Substitutions in an antibody Fv against a ribonuclease P protein

The target is the ribonuclease P protein component from Chloroflexota, or possibly one domain of it: MQQHLRLRRHVDFLRVKEAGRGWHHAAFVMSAVLNGLAHNRYGFIVSKRLGKAVVRNRLRRRLREAVRSIHPQIQPGYDVVVVARVPSLSLSYWELRQALVEVMQRAGLLETSP

The starting binder is an antibody Fv with a heavy and a light chain: VH: EVQLQQSGPELVKPGASVKMSCKASGYTITMRLIHWVKQKPGQGLEWIGYIDPYEGKGKYNEKFKGKATLTSDKSSSTAYMELSSLASEDSAVYYCARLGRYGQFGYWGQGTLVTVSA VL: NIMMTQSPSSLAVSAGEKVTMSCKSSQSLQYSDSNINNLAWYQQKPGQSPKLLIYWASKRESGVPDRFTGSGSGTDFTLTISSVQAEDLAVYYCHQLYDGSTFGGGTKLEIK

Backbone model:
Amino acid sequence: MQQHLRLRRHVDFLRVKEAGRGWHHAAFVMSAVLNGLAHNRYGFIVSKRLGKAVVRNRLRRRLREAVRSIHPQIQPGYDVVVVARVPSLSLSYWELRQALVEVMQRAGLLETSP
Amino acid sequence: EVQLQQSGPELVKPGASVKMSCKASGYTITMRLIHWVKQKPGQGLEWIGYIDPYEGKGKYNEKFKGKATLTSDKSSSTAYMELSSLASEDSAVYYCARLGRYGQFGYWGQGTLVTVSA
Amino acid sequence: NIMMTQSPSSLAVSAGEKVTMSCKSSQSLQYSDSNINNLAWYQQKPGQSPKLLIYWASKRESGVPDRFTGSGSGTDFTLTISSVQAEDLAVYYCHQLYDGSTFGGGTKLEIK
């Protein structure tokens, strides 16, 4: 995922949590808020409760890749945070991606493809 | 079809205030920022700021802090700009604008002419 | 604050001629590890609202004729009209949304 699409500062994660809208799925919670930029930024939270570092890093990488593949279809100008939940550990990459698409559709964040 | 419909021209006296509107249709107003742009007669474009209609918070170009106040009413799908302490330098056309799909101003209102005359 | 400088401020040409105008930014508009530059060109015909012509420095907005070409990267950008038509009478503005929002001063194109 390109660097400018990454949400990095702790204060930006907090802003999305406190000012953003939340959408729930069994596998994760997604929050989103308008950021005043011409592009989106994405953050991923996988708490220590979900497992050892190797397990958490693998899940974070899979979530990041799934969002990267969806990114061209997402409306610009949003900061988006995905907080993983335990059931996400049991999903395949494709199942994670489809879950993210479904949540983003419910949130009204996807552009319709031509 | 996305449309931004602005209120009609205003003729106002120095020292007064004016409030203009930008009515959004064809999308849900809380899903996008609404930007405001100034253009003095025969001159270029100058960014004023934006309003976040979901949060109700504005962000301003430093030059326009204290001059412009940006608000919105999501129930009427309308953004507002109020200009205070009007002077001749405030005579301009004021546009509202919204980002398109690729992060650039793809949608513009028709503009509101403000004329400040003694 | 990103400053945007356009040149020339105005020019006049005959229909069918090629026109080139410049936009320079005080800092790079190119995103890290990306070929995307946050630079747009707008056309404003007399009495009209601005109209988006070019996004990402070089991509034409839907419905924009092929004679309009955007190029450049980083801090130096160019709008070229390959064969000017009478209807191209306008002021052309460059614009950045990389950090804040800044328009260039405009280039007025007149047709003889």

Residues are numbered sequentially along each chain, not by an antibody convention. Every structure and every statement about binding below comes from computation, and nothing has been measured.

The site is made largely of target loops, with neighboring helices and strands. In CDR-H1, heavy M31 forms a backbone hydrogen bond to target Y78 and rests against target G108. Heavy R32 lies along target Q75 and P76 and forms a salt bridge with target E111, while heavy L33 meets target L34. In CDR-H2, heavy Y50 covers target G36 and heavy Y54 leans on target R21. Heavy R101, in CDR-H3, also touches target E111. In CDR-L1, light Y31 sits against target H4 and H39 and hydrogen bonds to the latter. Light D33 contacts target Q2 and Q3, with a hydrogen bond to the Q3 backbone.

Each trial modifies the best design so far, called the reference, and is compared with it.

Trial 1. For binding to the target, heavy T30->V is predicted to be detrimental. This CDR-H1 threonine only grazes target L34 and Y78. Valine does the same and also brushes target R21, while light L97 settles against target A38. These contacts do not explain the decline. Valine has much the same shape as threonine but no hydroxyl, so this edge of the interface may prefer a polar group. The starting design remains the reference.

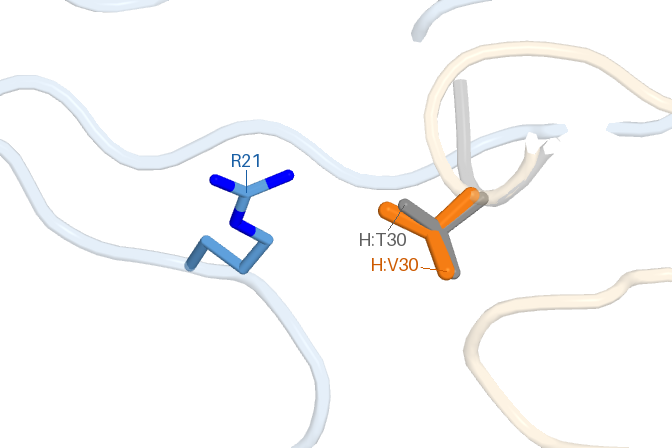
Heavy T30->V near target R21, with the old side chain in gray, the new one in orange and the target's residues in blue. Here and below, any dashes link polar atoms that lie close in one sampled model; only those that persist from model to model count as bonds in the text.

Trial 2. Here is the takeaway for heavy Y54->W + light Y31->F: predicted binding deteriorates. Tryptophan leans on target R21 as tyrosine does. Phenylalanine keeps the ring contact with target H4 and H39 but, lacking a hydroxyl, gives up the hydrogen bond to H39. Elsewhere, light D33 gains hydrogen bonds to target Q2 and H4, light L97 meets target A38, and heavy R32 loses its salt bridge. The missing hydroxyl is a plausible cost, but the two substitutions cannot be judged separately. Neither is kept.

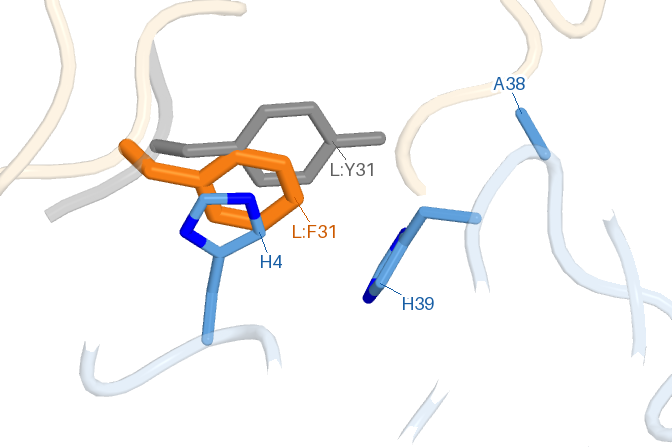
Light Y31->F with target H4, A38 and H39.

Trial 3. After heavy R32->V, the binder is predicted to bind far more loosely. Arginine spans target Q75 and P76 and reaches E111, whereas valine touches only Q75. A new contact between heavy M31 and target L109 does not make up the difference. A short, branched, nonpolar side chain seems poorly suited to lying along this stretch of target loop. The reference is unchanged.

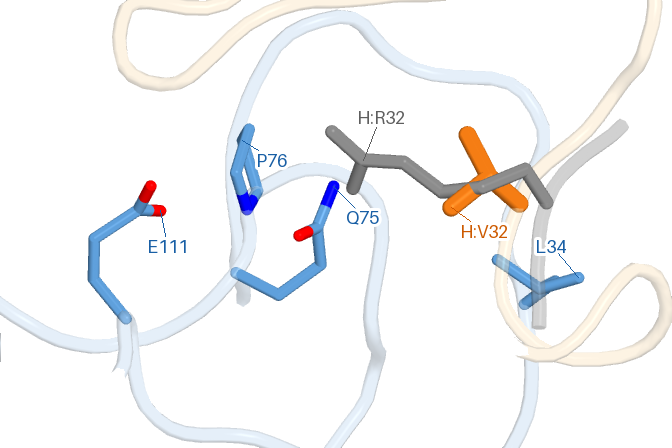
Heavy R32->V with target L34, Q75, P76 and E111.

Trial 4. The binder with heavy L33->P + heavy Y54->F is expected to bind the target much less avidly than the reference. In the reference, the leucine meets target L34 and the tyrosine meets target R21. The variant has no reliable modelled pose, so its contacts cannot be read. Proline restricts the backbone and removes an amide hydrogen, which could distort CDR-H1, but the loss of the tyrosine hydroxyl may also contribute. Both are dropped.

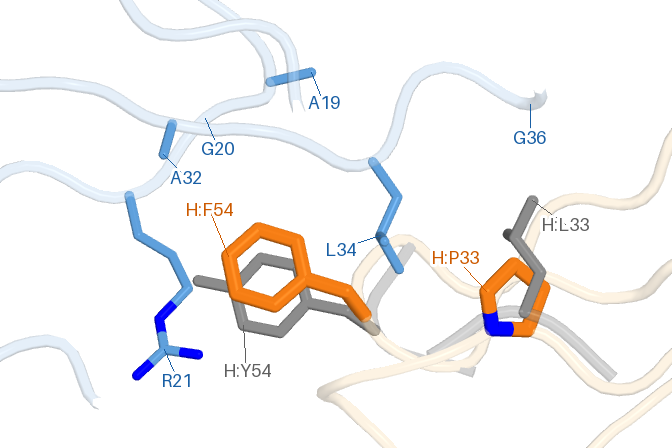
Heavy L33->P + heavy Y54->F, laid onto the earlier design's pose, with target A19, G20, R21, A32, L34 and G36.

Trial 5. On a quick pass, heavy G103->L + light S32->W seems to hurt predicted binding severely. The CDR-H3 glycine is at the fringe of target A38 and P76, and the CDR-L1 serine just reaches target Q3 and H4. With both enlarged, the Fv cannot be placed on the target with confidence. A faint contact need not mean there is room to fill: either bulky side chain might crowd the site, or the loop may need glycine's flexibility. The reference stands.

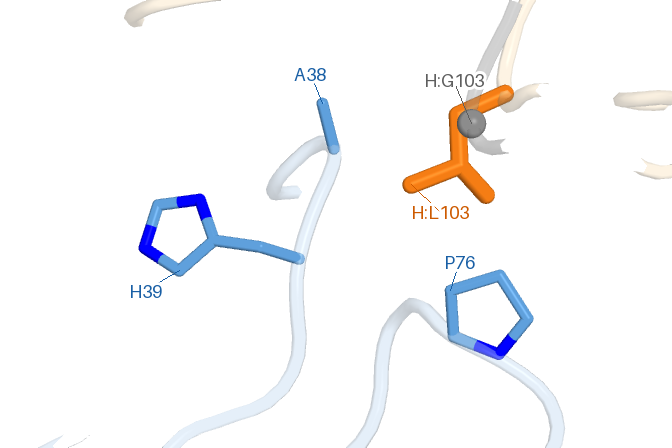
Heavy G103->L with target A38, H39 and P76.

Trial 6. For binding to the target, heavy R32->M is predicted to be about neutral. Methionine only skims target L34, Q75 and P76, and the salt bridge to target E111 is gone. That salt bridge therefore appears dispensable, and its loss alone is unlikely to explain the valine result. Methionine shares arginine's long, flexible build, which may matter more here than charge. The reference keeps its arginine.

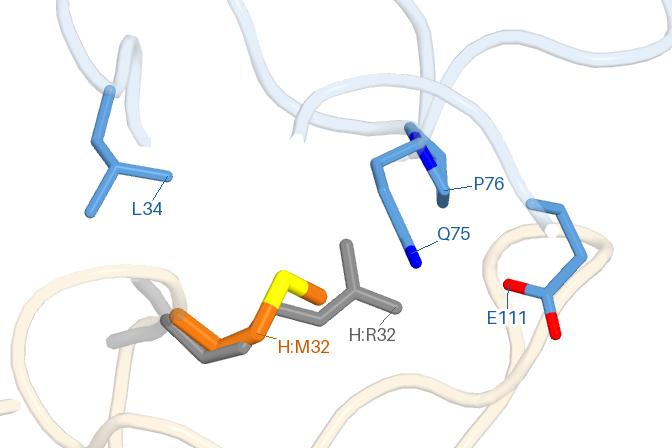
Heavy R32->M with target L34, Q75, P76 and E111.

Trial 7. Here is the takeaway for heavy R32->Q: predicted binding improves greatly. In place of arginine's surface contact and salt bridge, glutamine forms one hydrogen bond to target Q75 and another to the backbone of target P76. Its neutral amide can both donate and accept, and it appears to sit at the right distance for this loop. This fits the earlier variants, since methionine has the reach without the amide and valine has neither. The design with heavy Q32 becomes the reference.

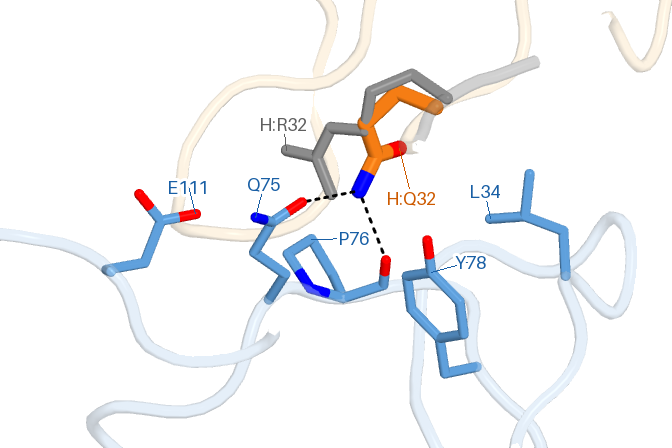
Heavy R32->Q with target L34, Q75, P76, Y78 and E111.

Trial 8. After heavy Y54->V + light L97->R, the binder is expected to bind much more loosely. The reference has an aromatic ring against target R21 and a CDR-L3 leucine barely reaching target A38. The variant yields no trustworthy pose. Valine removes the flat face that suits an arginine neighbor, and the new arginine brings a long, charged group toward a small nonpolar residue. Either could be responsible, and neither is carried forward.

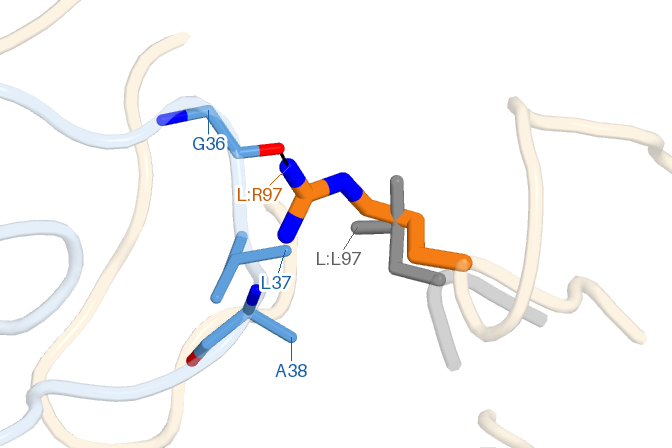
Light L97->R with target G36, L37 and A38.

Trial 9. The binder with light Y98->K is predicted to bind the target about as avidly as the reference. Neither tyrosine nor lysine makes a lasting target contact from this CDR-L3 position. That probably explains why so large a change in chemistry has so little effect. The tyrosine stays.

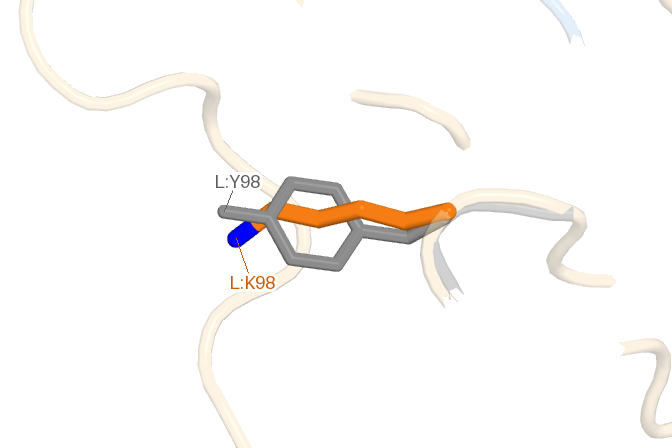
Light Y98->K, with no target residue close enough to be drawn.

Trial 10. On a quick pass, heavy Y54->F + light Y31->A seems to hurt predicted binding badly. Phenylalanine preserves the contact with target R21. Alanine still touches target H4 but loses both the ring contact and the hydrogen bond with H39, and a new hydrogen bond from light D33 to target H4 does not compensate. The contacts point to light Y31 as the larger loss, although the heavy substitution is not tested alone. The reference retains both tyrosines.

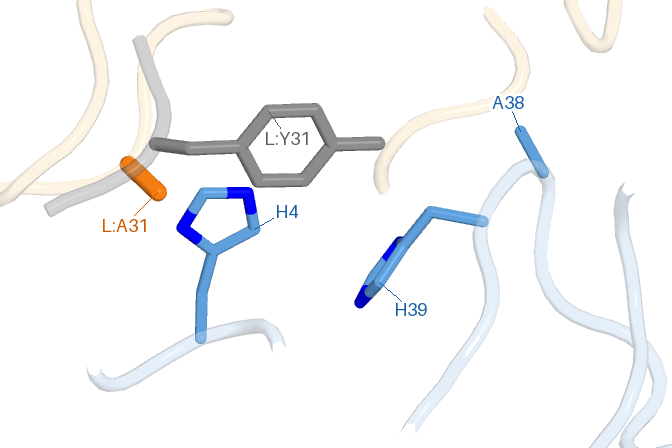
Light Y31->A with target H4, A38 and H39.

Trial 11. For binding to the target, heavy Q32->I + light N38->L is predicted to be strongly detrimental. In the reference, the glutamine hydrogen bonds to target Q75 and P76, and the CDR-L1 asparagine grazes target A38. No dependable pose emerges for the variant. Isoleucine cannot make glutamine's side-chain hydrogen bonds and branches close to the backbone like valine, so the result agrees with trial 3. The light substitution may share the blame, and both are discarded.

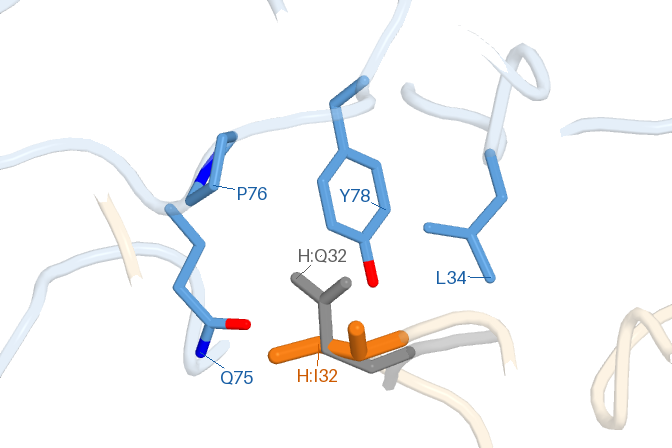
Heavy Q32->I, laid onto the earlier design's pose, with target L34, Q75, P76 and Y78.

Trial 12. Here is the takeaway for heavy R101->Y + light Y31->L: predicted binding deteriorates. Where arginine touches target E111, tyrosine hydrogen bonds to the backbones of target P72 and E111 and lies along the tail from E111 to P114. Leucine stays against target H4 and H39 but cannot hydrogen bond to H39, while light W56 gains contact with target A38 and H39. A longer roll of contacts thus does not guarantee a better design. Losing the light tyrosine may outweigh any gain in CDR-H3, or heavy Y101 may itself be unhelpful. The pair is not kept.

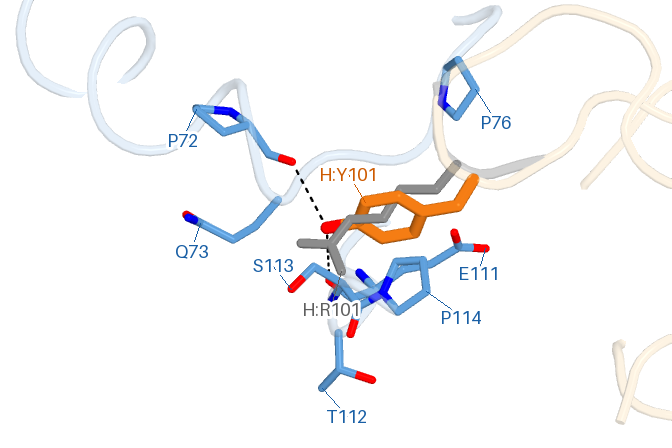
Heavy R101->Y with target P72, Q73, P76, E111, T112, S113 and P114.

Trial 13. After heavy D52->N + heavy G58->A, the binder is predicted to bind more tightly. Both positions are in CDR-H2. Asparagine brushes target L34 just as aspartate does, and neither glycine nor alanine has a steady target contact, so direct contacts do not account for the gain. Removing a charge near a nonpolar residue might help, as might stiffening the loop with alanine, but neither substitution can be credited alone. Both enter the new reference.

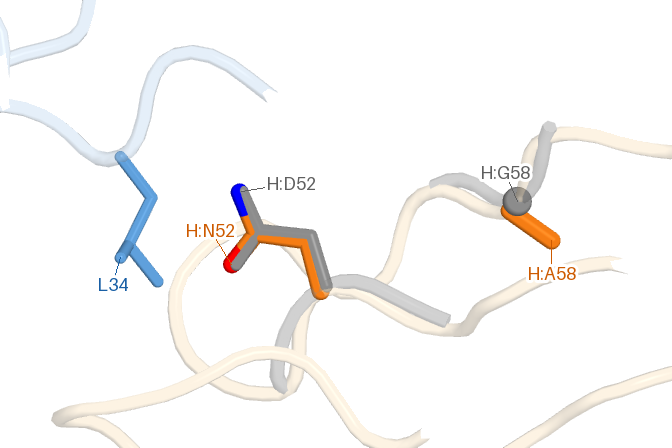
Heavy D52->N + heavy G58->A with target L34.

Trial 14. The binder with heavy G100->D + light S32->T is expected to bind the target roughly as avidly as the reference. Like glycine, aspartate in CDR-H3 barely reaches target P76. Threonine, with its extra methyl group, turns serine's faint contact with target Q3 into a firmer one. These modest changes at the rim appear to be tolerated together without adding anything, and the reference is unchanged.

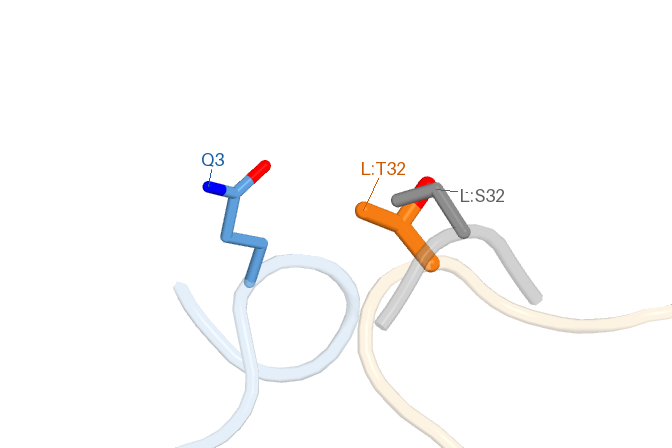
Light S32->T with target Q3.

The best design overall is the one from trial 13, carrying heavy R32->Q + heavy D52->N + heavy G58->A: VH: EVQLQQSGPELVKPGASVKMSCKASGYTITMQLIHWVKQKPGQGLEWIGYINPYEGKAKYNEKFKGKATLTSDKSSSTAYMELSSLASEDSAVYYCARLGRYGQFGYWGQGTLVTVSA VL: NIMMTQSPSSLAVSAGEKVTMSCKSSQSLQYSDSNINNLAWYQQKPGQSPKLLIYWASKRESGVPDRFTGSGSGTDFTLTISSVQAEDLAVYYCHQLYDGSTFGGGTKLEIK

It is predicted to bind far better than the starting design, and its interface is modelled with confidence. Besides the hydrogen bonds of heavy Q32, it shows a salt bridge between heavy E55 and target R15. Heavy R101 now also hydrogen bonds to target Q73 and touches target P114, and heavy L33 extends to target G36.

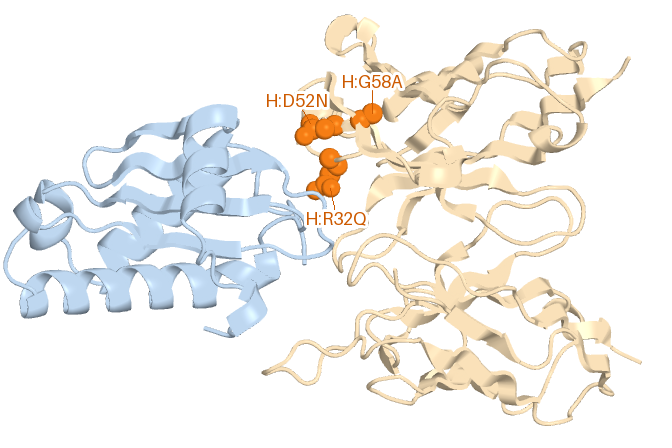
The whole final complex, with the target in pale blue, the binder in pale orange and the side chains that differ from the start as orange spheres.

Against this target, the predictions most clearly favor glutamine at heavy 32, where a neutral amide can hydrogen bond to target Q75 and the P76 backbone. They also favor keeping tyrosine at light 31, with its ring against target H4 and H39 and its hydroxyl available to H39. Every replacement there fares worse, though always alongside a second substitution. Heavy N52 and A58 are favored as a pair.

The rest of the modelled interface is carried by heavy M31 at target Y78 and G108, the nonpolar heavy L33 and aromatic heavy Y50 over target L34 and G36, and the ring of heavy Y54 against target R21. Heavy E55, heavy R101 and light D33 supply polar contacts with target R15, Q73 and Q3, respectively. Of these positions, heavy 31, 50 and 55 and light 33 are never varied, so their preferences are unknown.

The predictions disfavor valine at heavy 30 and branched nonpolar side chains at heavy 32. On the weaker evidence of paired substitutions, they also argue against proline at heavy 33, loss of the ring at heavy 54, bulky residues at heavy 103 and light 32, arginine at light 97 and leucine at light 38.